The target is an HNH endonuclease signature motif containing protein from an unclassified Nostoc.

Target sequence: MAHPNIDQRRHYVKILLGKGVYIDFKMKLEIGIIFACSHSAITADILALTRNKNLPTPHVSQNMRNKIRQRDGILCQYCGSKSLHKEYVVEHVIPASRGGVARPYNLVIACQSCNSIKGKSVWIPNNIEAITKDYSEWRIYIMELATNHQKII

Starting antibody Fv, with each chain numbered sequentially: VH: QVQLQQPGAELVKPGASVKMSCKASGYTYPPYKMTWVKQRPGQGLEWIGDIAHGSGSTNYNEKFKSKATLTVDTSSSTAYMQLRSLTSEDSAVYYCARRPNVIPIDGPDEFYWGQGTSVTVSS VL: DIVLTQSPVSLAVSLGQRATISCRASESLYLLFFSLLYWYQQKPGQAPKLLIYRASNLQSGIPARFSGSGSRTDFTLTIHPVEADDVATYYCQQDRNNRWTFGGGTKLEIK

All structures here are computer models, and the effects on binding are predicted from them rather than measured.

In the mutant with heavy Ile103Val, light Leu31Tyr and light Phe33Leu, the predicted bond with the target is weaker than in the parent sequence, meaning the best design so far. In the parent, heavy Ile103 lies against target Ile124 and hydrogen-bonds to it, backbone to backbone. Light Leu31 rests on target Glu129, and light Phe33 covers target Ile142, Met143 and Ala146. Shrinking the isoleucine and phenylalanine may loosen hydrophobic packing, but the mutant cannot be placed reliably, and no single change can be blamed.

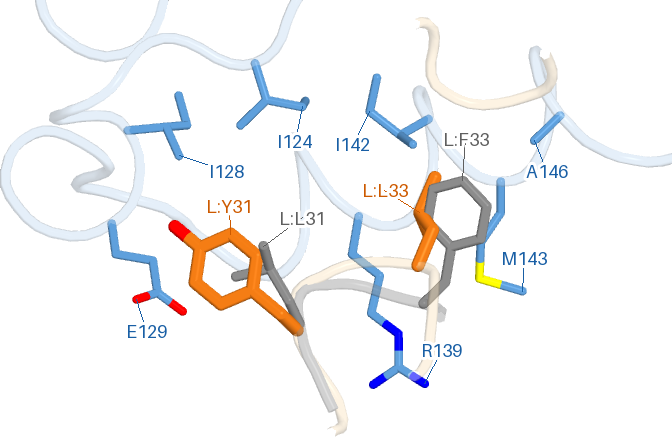
Light Leu31Tyr and Phe33Leu overlaid on the parent's pose near target Glu129, Ile142 and Met143, with old side chains gray, new ones orange and target residues blue. Each close-up shows one of several predicted models, with close polar atoms joined by dashes; only those that persist from model to model count as bonds in the text.

When light Leu32Asp is introduced into the parent sequence, predicted binding is weakened. The leucine sits against target Ile124, while the aspartate's placement is uncertain. A carboxylate is costly to strip of water and gains little from a hydrocarbon neighbour, which probably explains the loss.

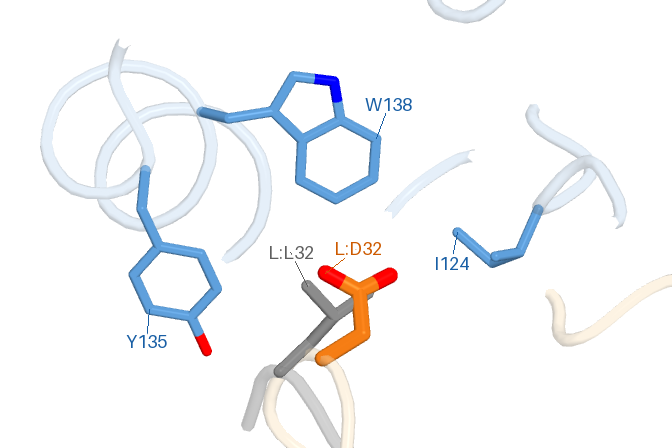
Light Leu32Asp overlaid on the parent's pose, with target Ile124, Tyr135 and Trp138.

Carrying heavy Ser55Leu, the modelled complex appears about as stable as the parent's. This CDR-H2 serine only grazes target Gly80, and leucine merely extends that glancing contact to target Ser81 and Lys82. It seems to bury too little surface to matter, and serine stays.

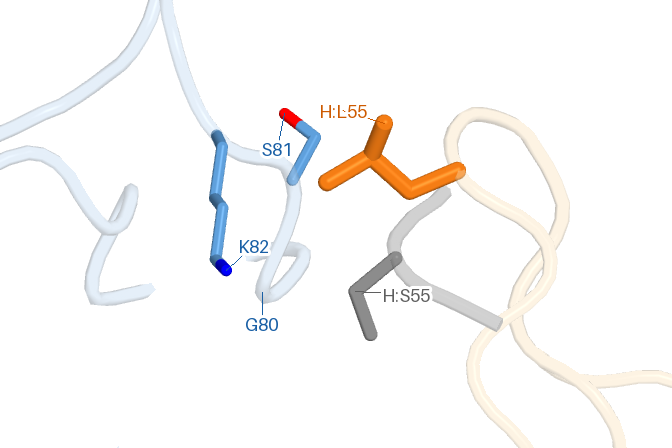
Heavy Ser55Leu beside target Gly80, Ser81 and Lys82.

In the mutant with heavy Tyr29Thr, heavy Ile103Lys and light Tyr30Pro, the computed association is weaker than the parent's. Originally, heavy Tyr29 contacts target Ile117 and heavy Ile103 contacts target Ile124, while light Tyr30 has no lasting partner. No dependable arrangement emerges for the mutant. Threonine may fall short, lysine may bring charge onto a nonpolar surface, or proline may distort CDR-L1.

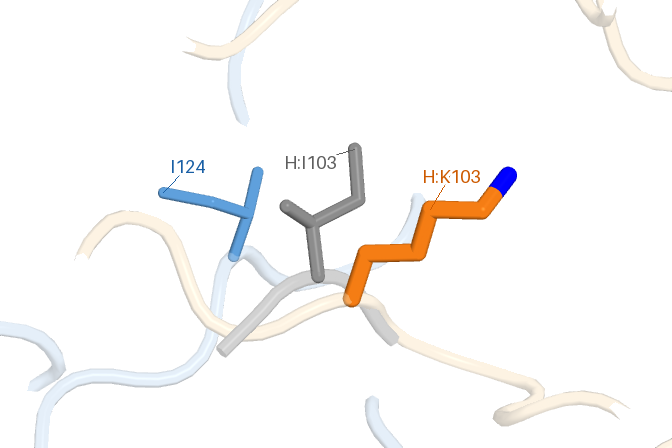
Heavy Ile103Lys overlaid on the parent's pose, next to target Ile124.

When heavy Pro30Trp, Asn101Trp and Asp106Glu are introduced together, binding is predicted to weaken. In the parent sequence, heavy Pro30 leans on target Trp123, heavy Asn101 hydrogen-bonds to the backbone of target Tyr78, and heavy Asp106 forms a salt bridge with target Arg98. The new contacts are unresolved. Bulky tryptophans could crowd the interface, and glutamate, though still negative, could be too long for the bridge.

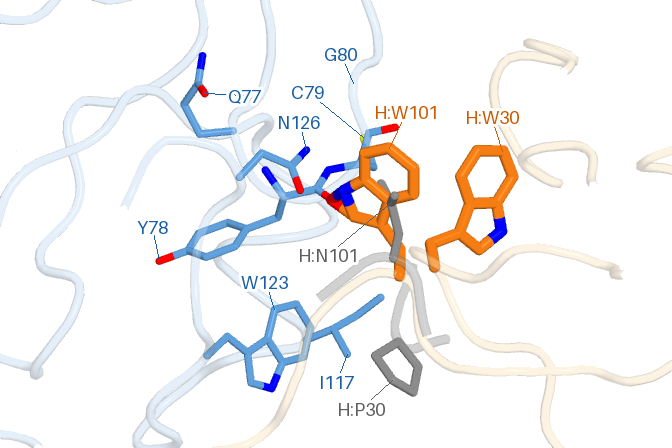
Heavy Asn101Trp and Pro30Trp with target Tyr78, Cys79, Trp123 and Asn126.

Carrying light Arg96Leu, the modelled complex appears less stable than the parent's. This CDR-L3 arginine forms a salt bridge with target Glu129, which uncharged leucine cannot do. Although the mutant's geometry is uncertain, the change stands alone, so losing the charge pair is a likely cause.

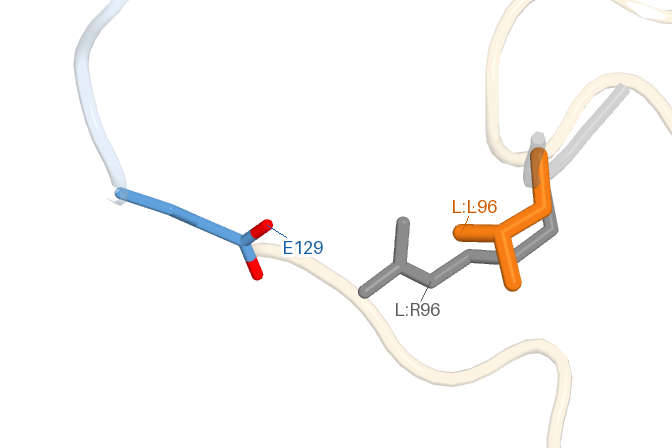
Light Arg96Leu overlaid on the parent's pose, with target Glu129.

In the heavy Ile105Val mutant, the predicted bond with the target is stronger than in the parent sequence. Valine keeps the backbone hydrogen bond to target Val122 and the packing against target Val122 and Ile124, but no longer reaches target Ile142. Light Phe33 also loses target Ile142 and Ala146. These lost contacts do not explain the gain. The change is carried forward into a new parent sequence.

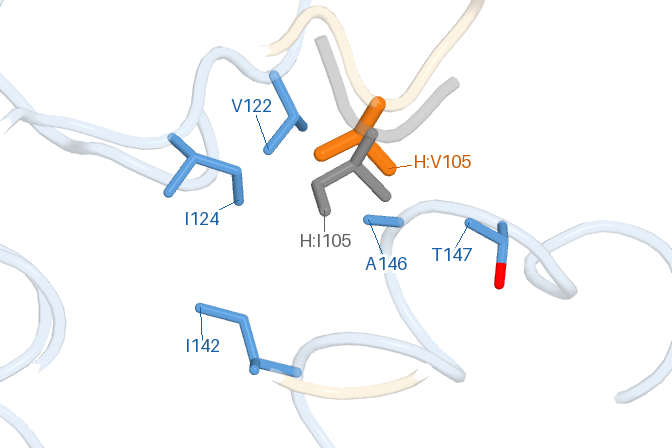
Heavy Ile105Val among target Val122, Ile124, Ile142 and Ala146.

When heavy Pro31Trp, heavy Asn101Arg and light Phe33Met are introduced, predicted binding is greatly weakened. The parent's heavy Pro31 nestles among target Tyr78, Cys79, Cys114 and Trp123, heavy Asn101 bonds to the backbone of target Tyr78, and light Phe33 now meets target Met143 and Thr147. The mutant has no trustworthy placement. Tryptophan may overfill the proline's niche, though replacing the short amide or the aromatic ring could also contribute.

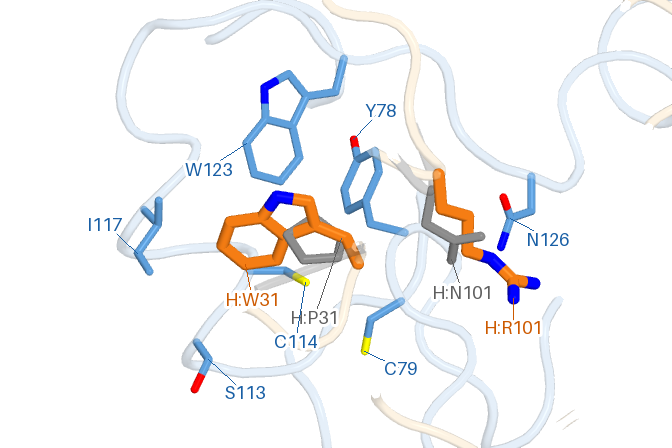
Heavy Pro31Trp and Asn101Arg with target Tyr78, Cys79, Cys114 and Trp123.

Carrying heavy Val102Asp, light Leu32Gln and light Phe34Met, the modelled complex appears far less stable than the parent's. Heavy Val102 normally presses against target Tyr78 and Trp123, and light Leu32 against target Ile124, Ile128 and Met143, while light Phe34 just brushes target Ile124. Where the replacements settle is unclear. Polar groups on these hydrophobic surfaces are a plausible cause, consistent with light Leu32Asp, but the effects cannot be separated.

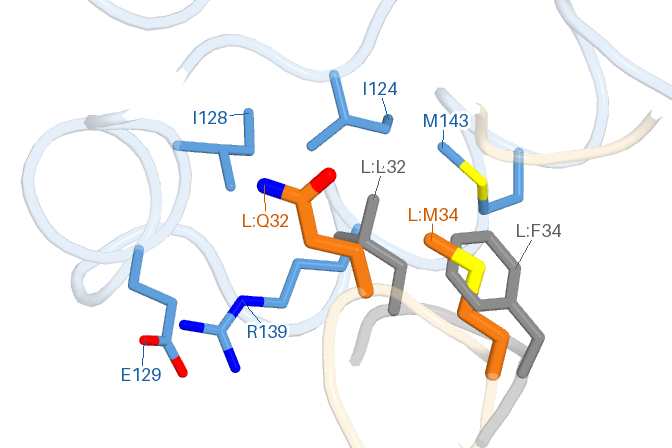
Light Leu32Gln and Phe34Met overlaid on the parent's pose, with target Ile124, Ile128 and Met143.

In the mutant with heavy Pro104Ile and Val105Leu, the computed association is stronger than the parent's. The proline only skims target Val122 and Trp123, whereas isoleucine settles against that tryptophan. Leucine retains valine's contacts and adds target Ile142 and Ala146, which light Phe33 also regains, and heavy Asp106 meets target His149. Broader nonpolar packing may account for the gain, and both changes enter the parent sequence.

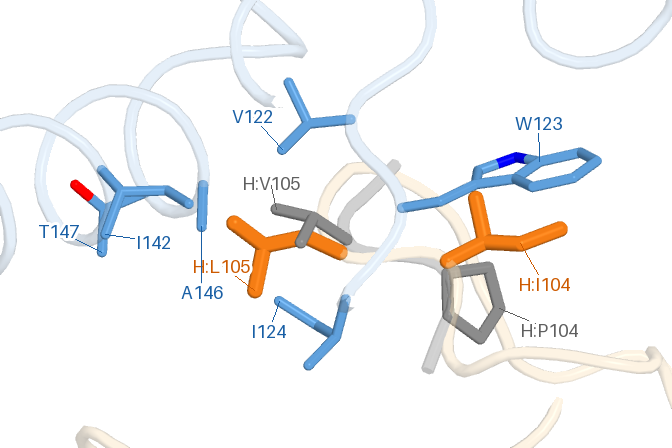
Heavy Val105Leu and Pro104Ile with target Val122, Trp123, Ile142 and Ala146.

When heavy Leu105Val is introduced into this new parent, predicted binding is essentially unchanged. Valine gives up target Ala146 but keeps the backbone bond and the packing against target Val122, Ile124 and Ile142. This suggests that the preceding gain owes more to heavy Pro104Ile than to leucine's extra reach. Leucine stays.

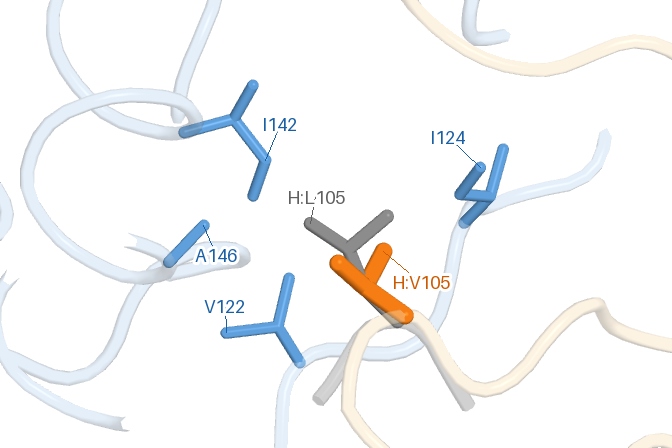
Heavy Leu105Val with target Val122, Ile124, Ile142 and Ala146.

Carrying heavy Lys33Arg, Ala52Leu and Ile104Asn, the modelled complex appears more stable than the parent's. Neither residue at heavy position 33 engages the target consistently. Heavy Leu52 reaches target Cys79, which alanine does not, and heavy Asn104 lies against target Trp123 as isoleucine does. Elsewhere, heavy Asn101 gains a hydrogen bond to target Asn126, and light Leu31 meets target Ile128. Heavy Leu105, heavy Asp106 and light Leu32 lose their packing against target Ala146, His149 and Arg139, respectively. The new interactions presumably outweigh the lost ones, though no change is isolated. All three are carried forward.

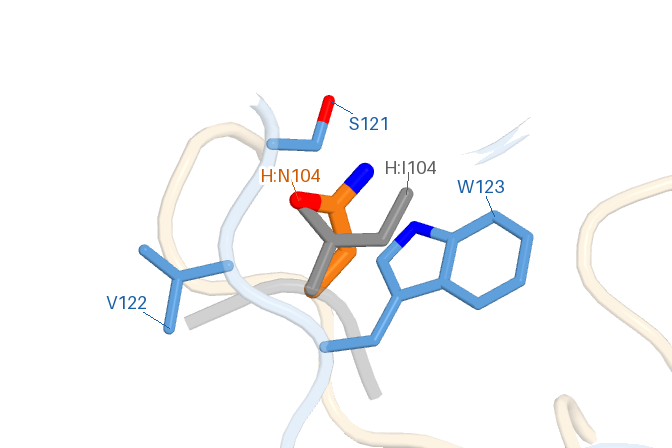
Heavy Ile104Asn beside target Ser121, Val122 and Trp123.

In the heavy Leu105Val mutant of this updated parent, the predicted bond with the target is about as strong as before. Both residues hydrogen-bond through the backbone to target Val122 and rest against target Val122 and Ile124. Leucine's additional carbon seems dispensable, and the parent sequence stands.

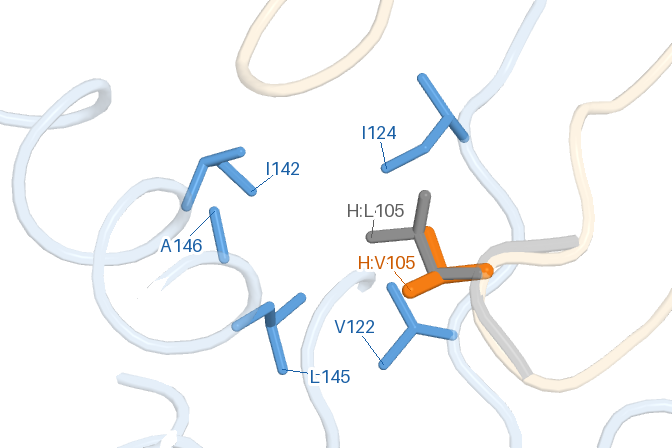
Heavy Leu105Val with target Val122, Ile124, Ile142 and Leu145.

When heavy Ser57Lys, heavy Leu105Val and light Leu31Tyr are introduced, predicted binding is weakened. Heavy position 57 has no stable target contact either way, and heavy Val105 keeps leucine's contacts. Light Tyr31 retains target Ile128 and Glu129, adds target Ile124 and hydrogen-bonds to the backbone of target Pro125, while light Asn98 gains a hydrogen bond to target Asn126. These added contacts leave the loss unexplained. Since the valine alone is neutral, suspicion falls on the lysine, the tyrosine or the combination.

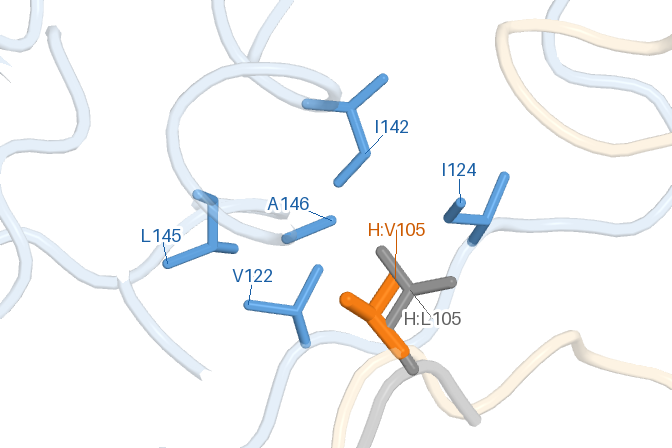
Heavy Leu105Val near target Val122, Ile124, Leu145 and Ala146.

The best design overall carries heavy Lys33Arg, Ala52Leu, Pro104Asn and Ile105Leu relative to the start. It is predicted to bind far better than the starting antibody, with moderate confidence in the modelled interface.

Final sequence: VH: QVQLQQPGAELVKPGASVKMSCKASGYTYPPYRMTWVKQRPGQGLEWIGDILHGSGSTNYNEKFKSKATLTVDTSSSTAYMQLRSLTSEDSAVYYCARRPNVINLDGPDEFYWGQGTSVTVSS VL: DIVLTQSPVSLAVSLGQRATISCRASESLYLLFFSLLYWYQQKPGQAPKLLIYRASNLQSGIPARFSGSGSRTDFTLTIHPVEADDVATYYCQQDRNNRWTFGGGTKLEIK

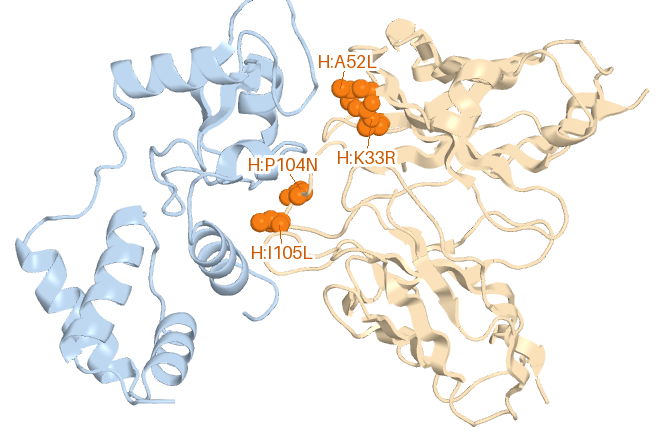
The whole final complex, with the target pale blue, the binder pale orange and side chains that differ from the start as orange spheres.

The predictions favor a CDR-H3 that pairs its backbone with target Val122 and Ile124 through heavy positions 105 and 103, with aliphatic side chains at heavy 102, 103 and 105. At heavy 105, valine outperforms isoleucine and matches leucine. Heavy 104 appears to benefit from a side chain that lies against target Trp123, as isoleucine and asparagine do. Around target Tyr78, Cys79 and Trp123, the favored design keeps compact heavy Pro30 and Pro31 and hydrogen-bonding heavy Asn101, and adds nonpolar heavy Leu52.

They also favor keeping hydrophobic light Leu31, Leu32 and Phe33 over target Ile124 and the neighbouring helices, along with the salt bridges from light Arg96 to target Glu129 and heavy Asp106 to target Arg98. The clearest things to avoid are a negative charge at light 32 and loss of the positive charge at light 96. On the weaker evidence of combined changes, the predictions also disfavor bulky residues at heavy 30, 31 and 101, charges at heavy 102 and 103, and tyrosine at light 31.